Interviewer: The target is the FAD assembly factor SdhE: MSEELTLEERKVIYRARRGLKEIDVYFDPYVKNYYLTAPASEKALFAELVAQEDPDLLDWFMEVSEPPQVELKQLIQKLKHYVHG

The starting binder is a nanobody of 124 residues: QVQLVESGGSLVQPGGSLRLSCAASGRTDSTKTMGWFRQAPGKEREFVAAIMPRYGLTNYADSAKGRFTLSRDNTKNTVYLQMNSLKPDDTAVYYCAASSSLYIGGDEDEYDYWGQGTQVTVSS

Structure prediction before any mutation:
Amino acid sequence: MSEELTLEERKVIYRARRGLKEIDVYFDPYVKNYYLTAPASEKALFAELVAQEDPDLLDWFMEVSEPPQVELKQLIQKLKHYVHG
Amino acid sequence: QVQLVESGGSLVQPGGSLRLSCAASGRTDSTKTMGWFRQAPGKEREFVAAIMPRYGLTNYADSAKGRFTLSRDNTKNTVYLQMNSLKPDDTAVYYCAASSSLYIGGDEDEYDYWGQGTQVTVSS
């Protein structure tokens, strides 16, 4: 494992811990197992995802509404797949 | 401003069931969470359960898990607490509470609005 994280990676990982189990159930496994080795484009997209407000994230993960960008929708589905199979 | 009105409290036998209702009125679009607390005589008020009605997401205190079920009817701005397998220890005044935040935990200070309570008594 790398001994050091970049500043950007540290900020994203910190921001990804929401303190809401309904979001953290998806973010925590991704951060632990996938984020650091993901392609740069996916890491940038995850950074954009964690920048969103909790009510928007809950709406999207619970499928009450959809994100405005197809790439965010696809990433959310990937995160859900890692947890649910 | 949100007003909460509880109903359904009564006397029941041990092992019995009871359904409590909490109807919200006023500026209900600002509430994200609705929950139940209870207070037995001589004891501190304690958390029972909470729900985010938009999502159906719930949190239950250990004393309620497996026996109590929250549900909601968003067309009536009402949440329900179905209480089964009631025990004398469940005797209390049950209070409905609501929060403008996504908080569904048991910290009373996170809840902005409170009802006046409904009495539940479990006795032979």

Where do they meet?

Designer: The site comprises target residues K21, E22, D54, P55, L58, D59 and M62 in helices, plus L20 and V64 in loops. Numbering is sequential along each chain, with no antibody scheme. In the binder's CDR2, R54 forms a salt bridge with target D59. Binder Y55 hydrogen-bonds to D59 and rests against it, L58, M62 and V64, while binder L57 meets E22 and M62. From CDR3, L102 lies against target L20, D54, P55 and L58. All structures and binding effects here are computed, not measured.

Interviewer: With that design as the incumbent, what does R54W in CDR2 do?

Designer: It is predicted to impair binding. Arginine pairs its positive charge with target D59, which neutral tryptophan cannot do. The mutant has no reliable docked position, plausibly because that bridge is gone.

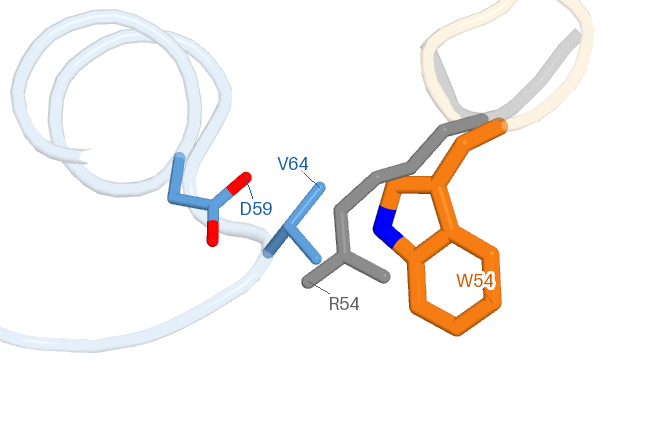
R54W laid onto the earlier pose near target D59 and V64, with the old side chain gray, the new one orange and target residues blue. These views use one predicted model apiece and draw its polar contacts as dashes; the description keeps to bonds found in a majority of the models.

Interviewer: And R54N with I104R in CDR3?

Designer: The pair underperforms in silico. Asparagine is too short and lacks the charge to reproduce the bridge to target D59, while binder I104 only grazes target E22. The mutant's placement is uncertain, and neither change can be blamed alone.

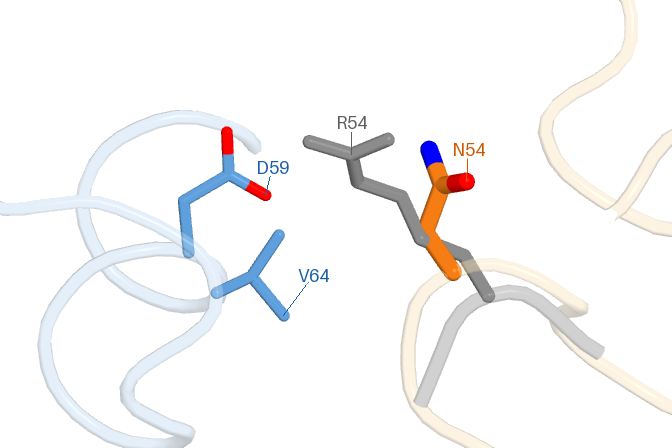
R54N beside target D59 and V64.

Interviewer: What about T31I/L102Y, in CDR1 and CDR3?

Designer: That mutant is predicted to bind more weakly. Binder T31 has no lasting target contact, whereas L102 sits against target L20, D54, P55 and L58. A larger, polar-tipped ring may fit there poorly, but with two changes and no dependable pose, that is conjecture.

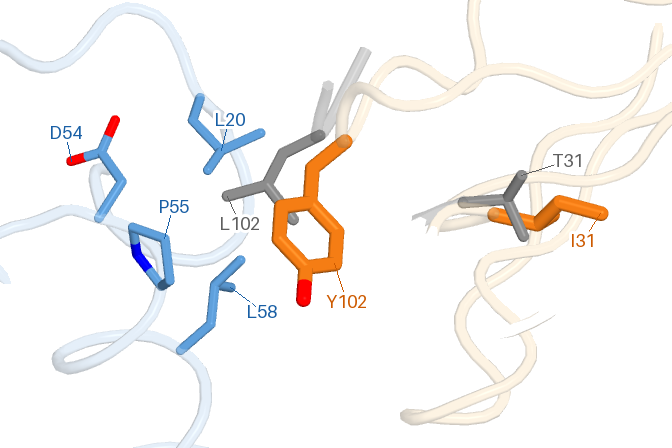
T31I/L102Y with target L20, D54, P55 and L58.

Interviewer: How does Y55N in CDR2 fare?

Designer: It underperforms in silico. Tyrosine covers target L58, M62 and V64 while hydrogen-bonding to D59. Asparagine can form hydrogen bonds but offers little reach or nonpolar surface, which may be why no clear binding mode emerges.

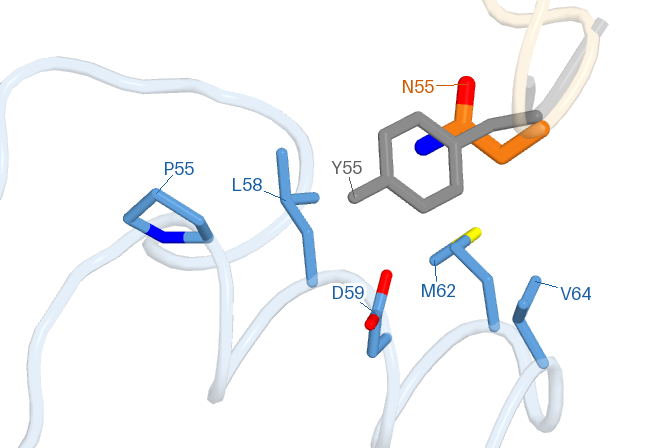
Y55N laid onto the earlier pose, with target P55, L58, D59, M62 and V64.

Interviewer: Suppose the changes are Y55W and, in CDR3, Y103F?

Designer: Together they are predicted to improve binding, and this mutant becomes the incumbent. Binder W55 keeps the hydrogen bond to target D59 and the contacts with L58 and M62, and reaches P55, though V64 drops out in this model. Tryptophan combines a broad nonpolar face with an NH donor, which seems to suit this patch. Binder position 103 makes no consistent contact before or after, but the credit cannot be divided.

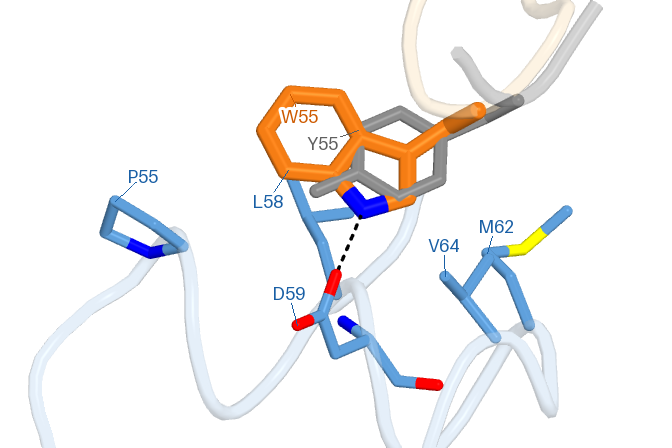
Y55W among target P55, L58, D59, M62 and V64.

Interviewer: What happens with L57I in CDR2?

Designer: The mutant outperforms the incumbent in silico and replaces it. In the preceding model, binder L57 touches only target E22, whereas isoleucine meets M62 too. Branching closer to the backbone may present the same nonpolar bulk more snugly to the methionine.

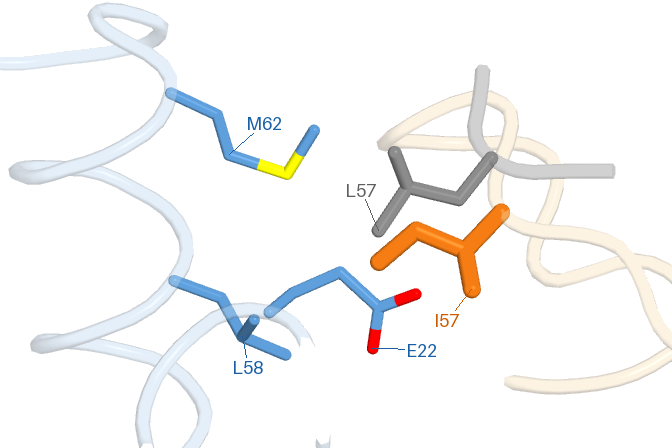
L57I with target E22, L58 and M62.

Interviewer: And W55F on that background?

Designer: It is predicted to bind far more weakly. The incumbent's W55 lies against target P55, L58, M62 and, in this model, V64, and hydrogen-bonds to D59. Phenylalanine is smaller and has no side-chain donor, and the mutant finds no trustworthy pose. Aromatic character alone appears insufficient.

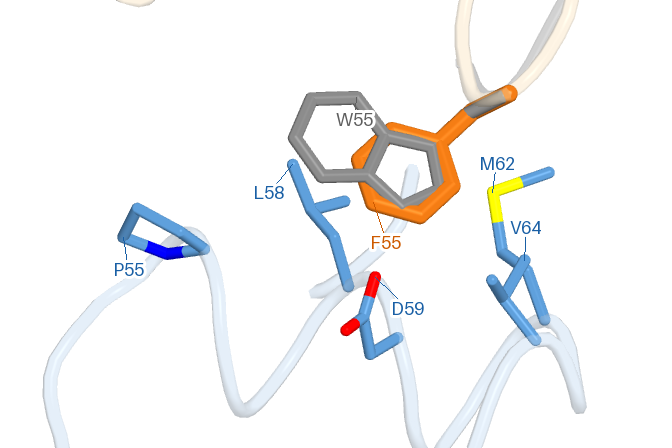
W55F laid onto the earlier pose, with target P55, L58, D59, M62 and V64.

Interviewer: What comes of R54M/I57R, both in CDR2?

Designer: A large predicted impairment of binding. Methionine cannot form the salt bridge to target D59, and arginine puts a charge where isoleucine meets E22 and M62. One might expect it to pair with E22, but no credible complex supports that. Either change could be responsible.

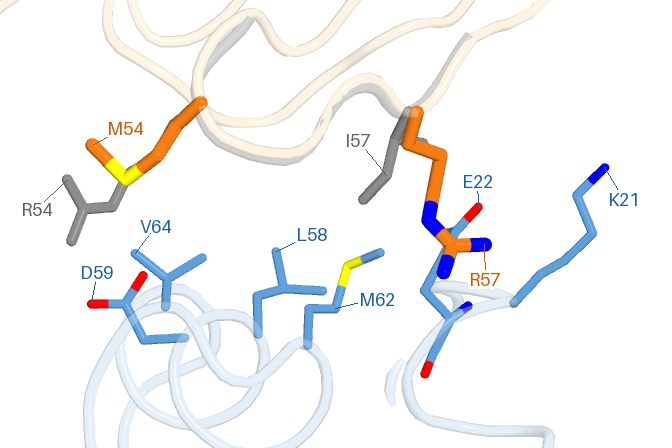
R54M/I57R laid onto the earlier pose, with target K21, E22, L58, D59, M62 and V64.

Interviewer: How does R54W behave in the present incumbent?

Designer: It underperforms badly in silico. The bridge to target D59 is again removed, and docking is again unresolved. The changes adopted so far apparently cannot compensate for losing arginine.

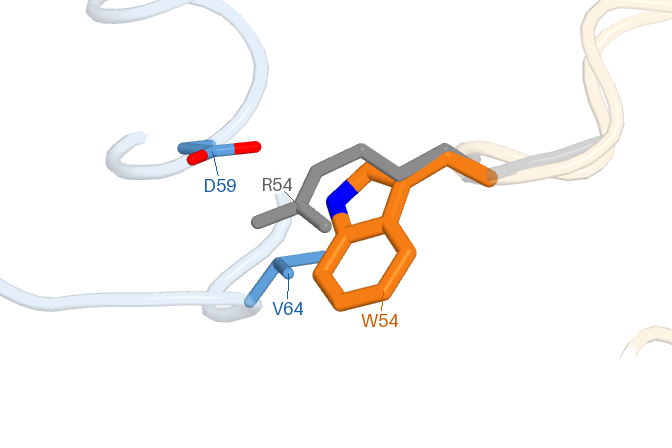
R54W laid onto the earlier pose beside target D59 and V64.

Interviewer: What about S101E/I104K in CDR3?

Designer: This mutant is predicted to bind more tightly, so both changes carry forward. Neither position holds a persistent target contact before or after, although binder K32 in CDR1 now touches target P55. The new charges might influence the loop's shape, but the contacts do not explain the gain or say which change matters.

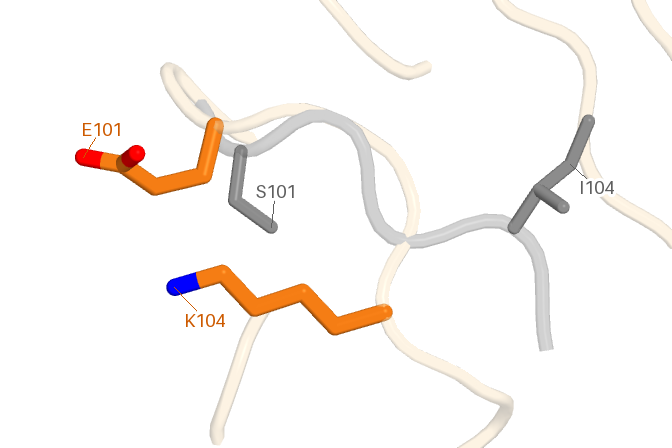
S101E/I104K, with no target residue close enough to be drawn.

Interviewer: And T58A/L102G, in CDR2 and CDR3?

Designer: They are predicted to impair binding severely. Binder T58 merely brushes target K21, while L102 now rests on target P55 and L58. Glycine removes that side chain and loosens the backbone, making it the likelier cause, though it is not isolated and the mutant cannot be placed reliably.

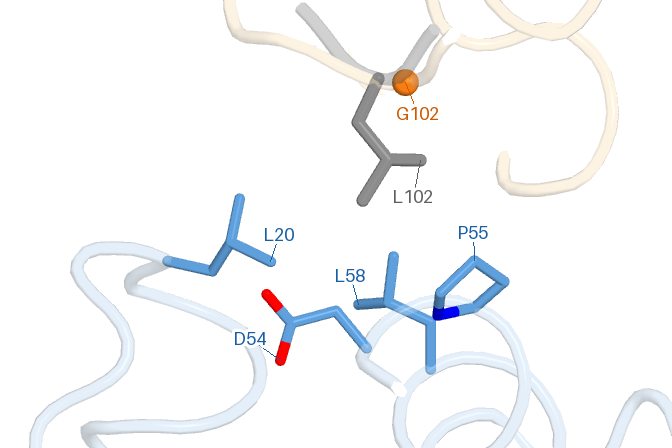
L102G laid onto the earlier pose, with target L20, D54, P55 and L58.

Interviewer: Where does W55H/L102Y land?

Designer: It underperforms the incumbent by a wide margin in silico, with no settled pose. Both original binder residues contact target P55 and L58, so that patch is disturbed twice. Histidine can donate a hydrogen bond, but may be too small to cover M62 and reach D59 as tryptophan does. The two effects cannot be separated.

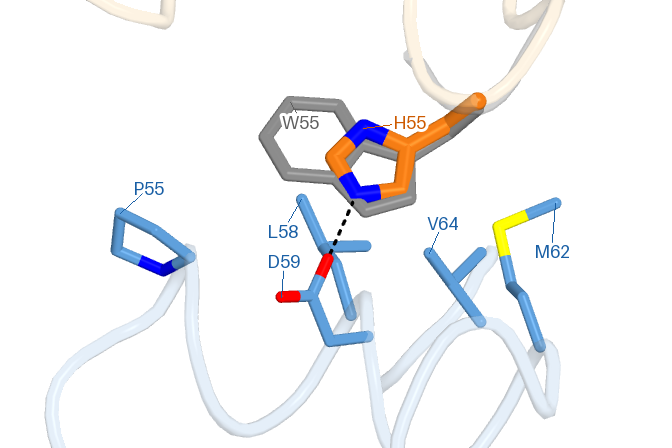
W55H with target P55, L58, D59, M62 and V64.

Interviewer: What does R54I/L102E do?

Designer: Binding is predicted to be much weaker, and the docking is uncertain. Binder R54 bridges to target D59 and here also touches V64, but isoleucine offers only nonpolar contact. Glutamate replaces the leucine against target P55 and L58 with a negative charge near D54. Both are plausible liabilities.

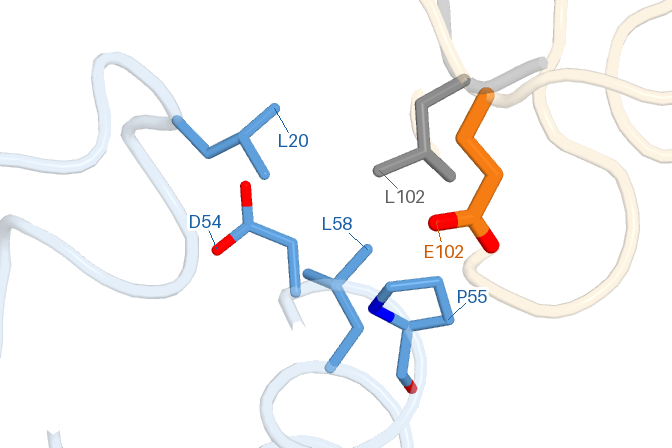
L102E laid onto the earlier pose, with target L20, D54, P55 and L58.

Interviewer: And I57E/L102M?

Designer: That combination is predicted to impair binding greatly. Binder I57 now contacts target E22, L58 and M62, so glutamate could both repel E22 and spoil nonpolar packing. Methionine is a milder replacement for the leucine against P55 and L58, but without a convincing pose or separate changes, its effect is unknown.

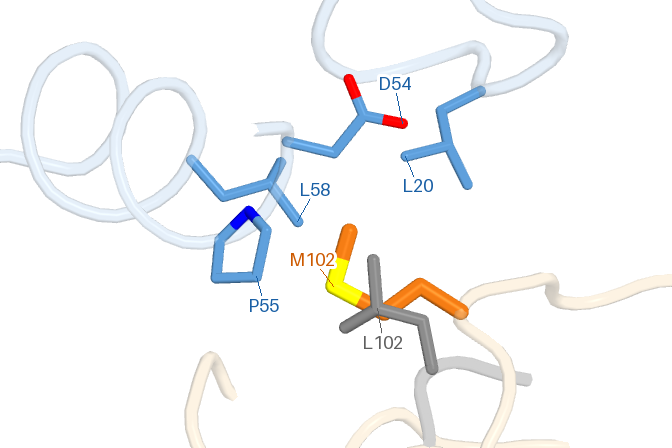
L102M with target L20, D54, P55 and L58.

Interviewer: What is the result of W55F with the CDR3 charges in place?

Designer: The mutant underperforms heavily in silico and again lacks a well-defined pose. Phenylalanine gives up the hydrogen bond to target D59 and offers less surface to P55, L58 and M62. With the asparagine result, this suggests the position needs both a large ring and a donor.

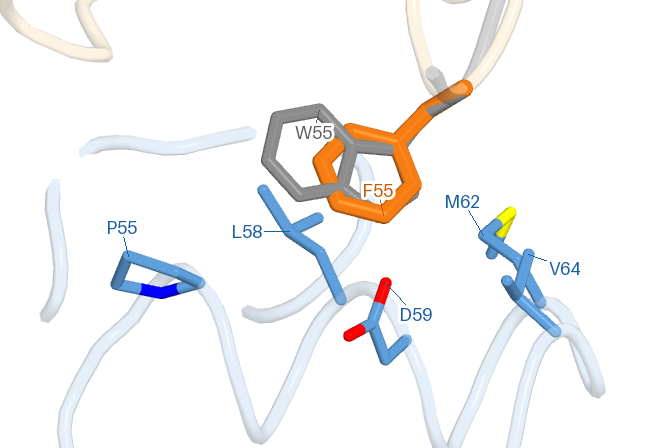
W55F beside target P55, L58, D59, M62 and V64.

Interviewer: How about R54Y?

Designer: It is predicted to bind far more weakly. Tyrosine could in principle touch target V64, as arginine does, and hydrogen-bond to D59, yet no stable arrangement emerges. Like every replacement tried here, it lacks the positive charge, which points to the salt bridge as the key feature.

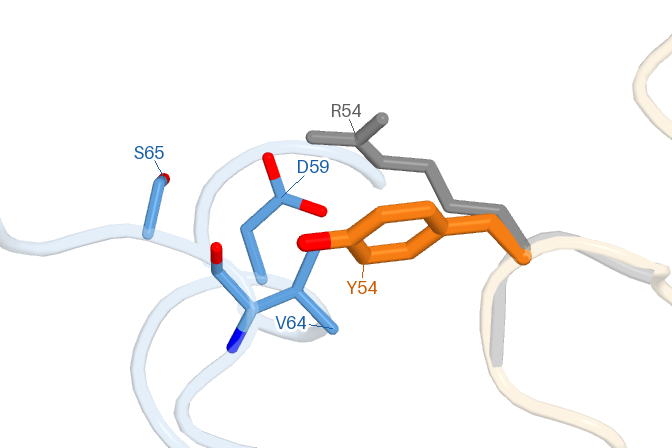
R54Y laid onto the earlier pose, with target D59, V64 and S65.

Interviewer: And L102Y by itself?

Designer: It underperforms in silico. The mutant still docks, but tyrosine retains only target P55 and loses L58, and binder K32 loses its own contact with P55. The bulkier ring probably cannot settle where leucine does and may shift its neighbours.

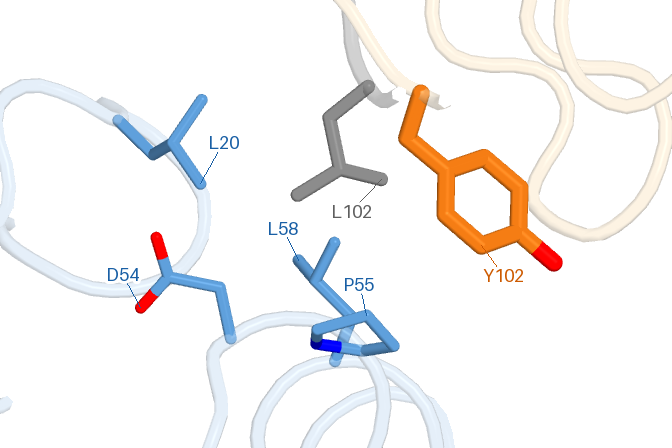
L102Y with target L20, D54, P55 and L58.

Interviewer: What about K32V/I57Y, in CDR1 and CDR2?

Designer: The prediction is much weaker binding, with no clear placement on the target. Valine may be too short to reach target P55 as lysine does, and tyrosine may crowd the space isoleucine fills against E22, L58 and M62. Neither explanation is tested separately.

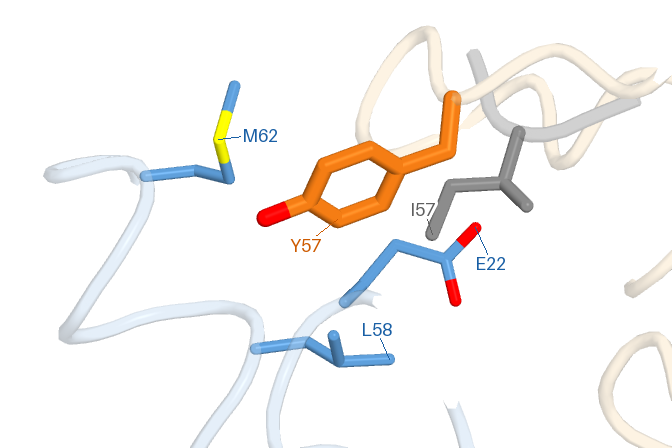
I57Y with target E22, L58 and M62.

Interviewer: Which design comes out best overall?

Designer: The one carrying Y55W/L57I/S101E/Y103F/I104K. It is predicted to bind far more tightly than the start, although confidence in its modelled interface is only moderate. Its sequence is: QVQLVESGGSLVQPGGSLRLSCAASGRTDSTKTMGWFRQAPGKEREFVAAIMPRWGITNYADSAKGRFTLSRDNTKNTVYLQMNSLKPDDTAVYYCAASSELFKGGDEDEYDYWGQGTQVTVSS

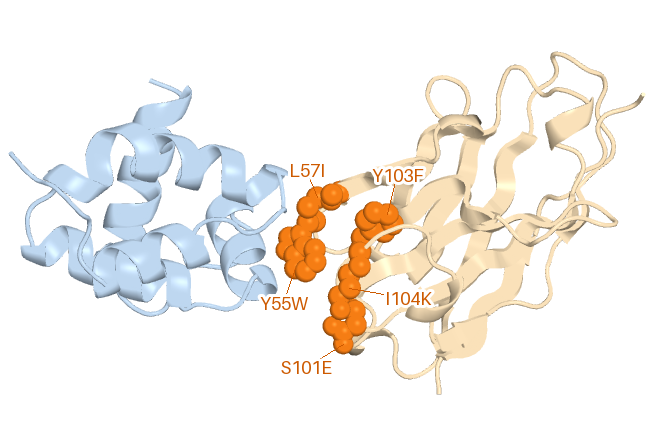
The whole final complex, with the target pale blue, the binder pale orange and side chains that differ from the start as orange spheres.

Interviewer: So what does this target want from a binder?

Designer: The predictions favor nonpolar cover over target P55, L58 and M62, with polar partners for D59. At binder position 54 they favor arginine, bridging to D59 and touching V64. At 55 they favor a large aromatic with a donor, and the best design has tryptophan. Compact aliphatic side chains suit the flanks: isoleucine at 57 against target E22, L58 and M62, and leucine at 102 against P55 and L58. Binder K32 adds contact with P55, while E101, F103 and K104 come along in favorable pairs without a clear direct role.

The predictions argue against neutral residues at binder position 54, small or donor-free side chains at 55, and tyrosine at 102. Charges or a bulky ring at 57, and glycine or glutamate at 102, also look unfavorable, though that evidence comes only from paired changes.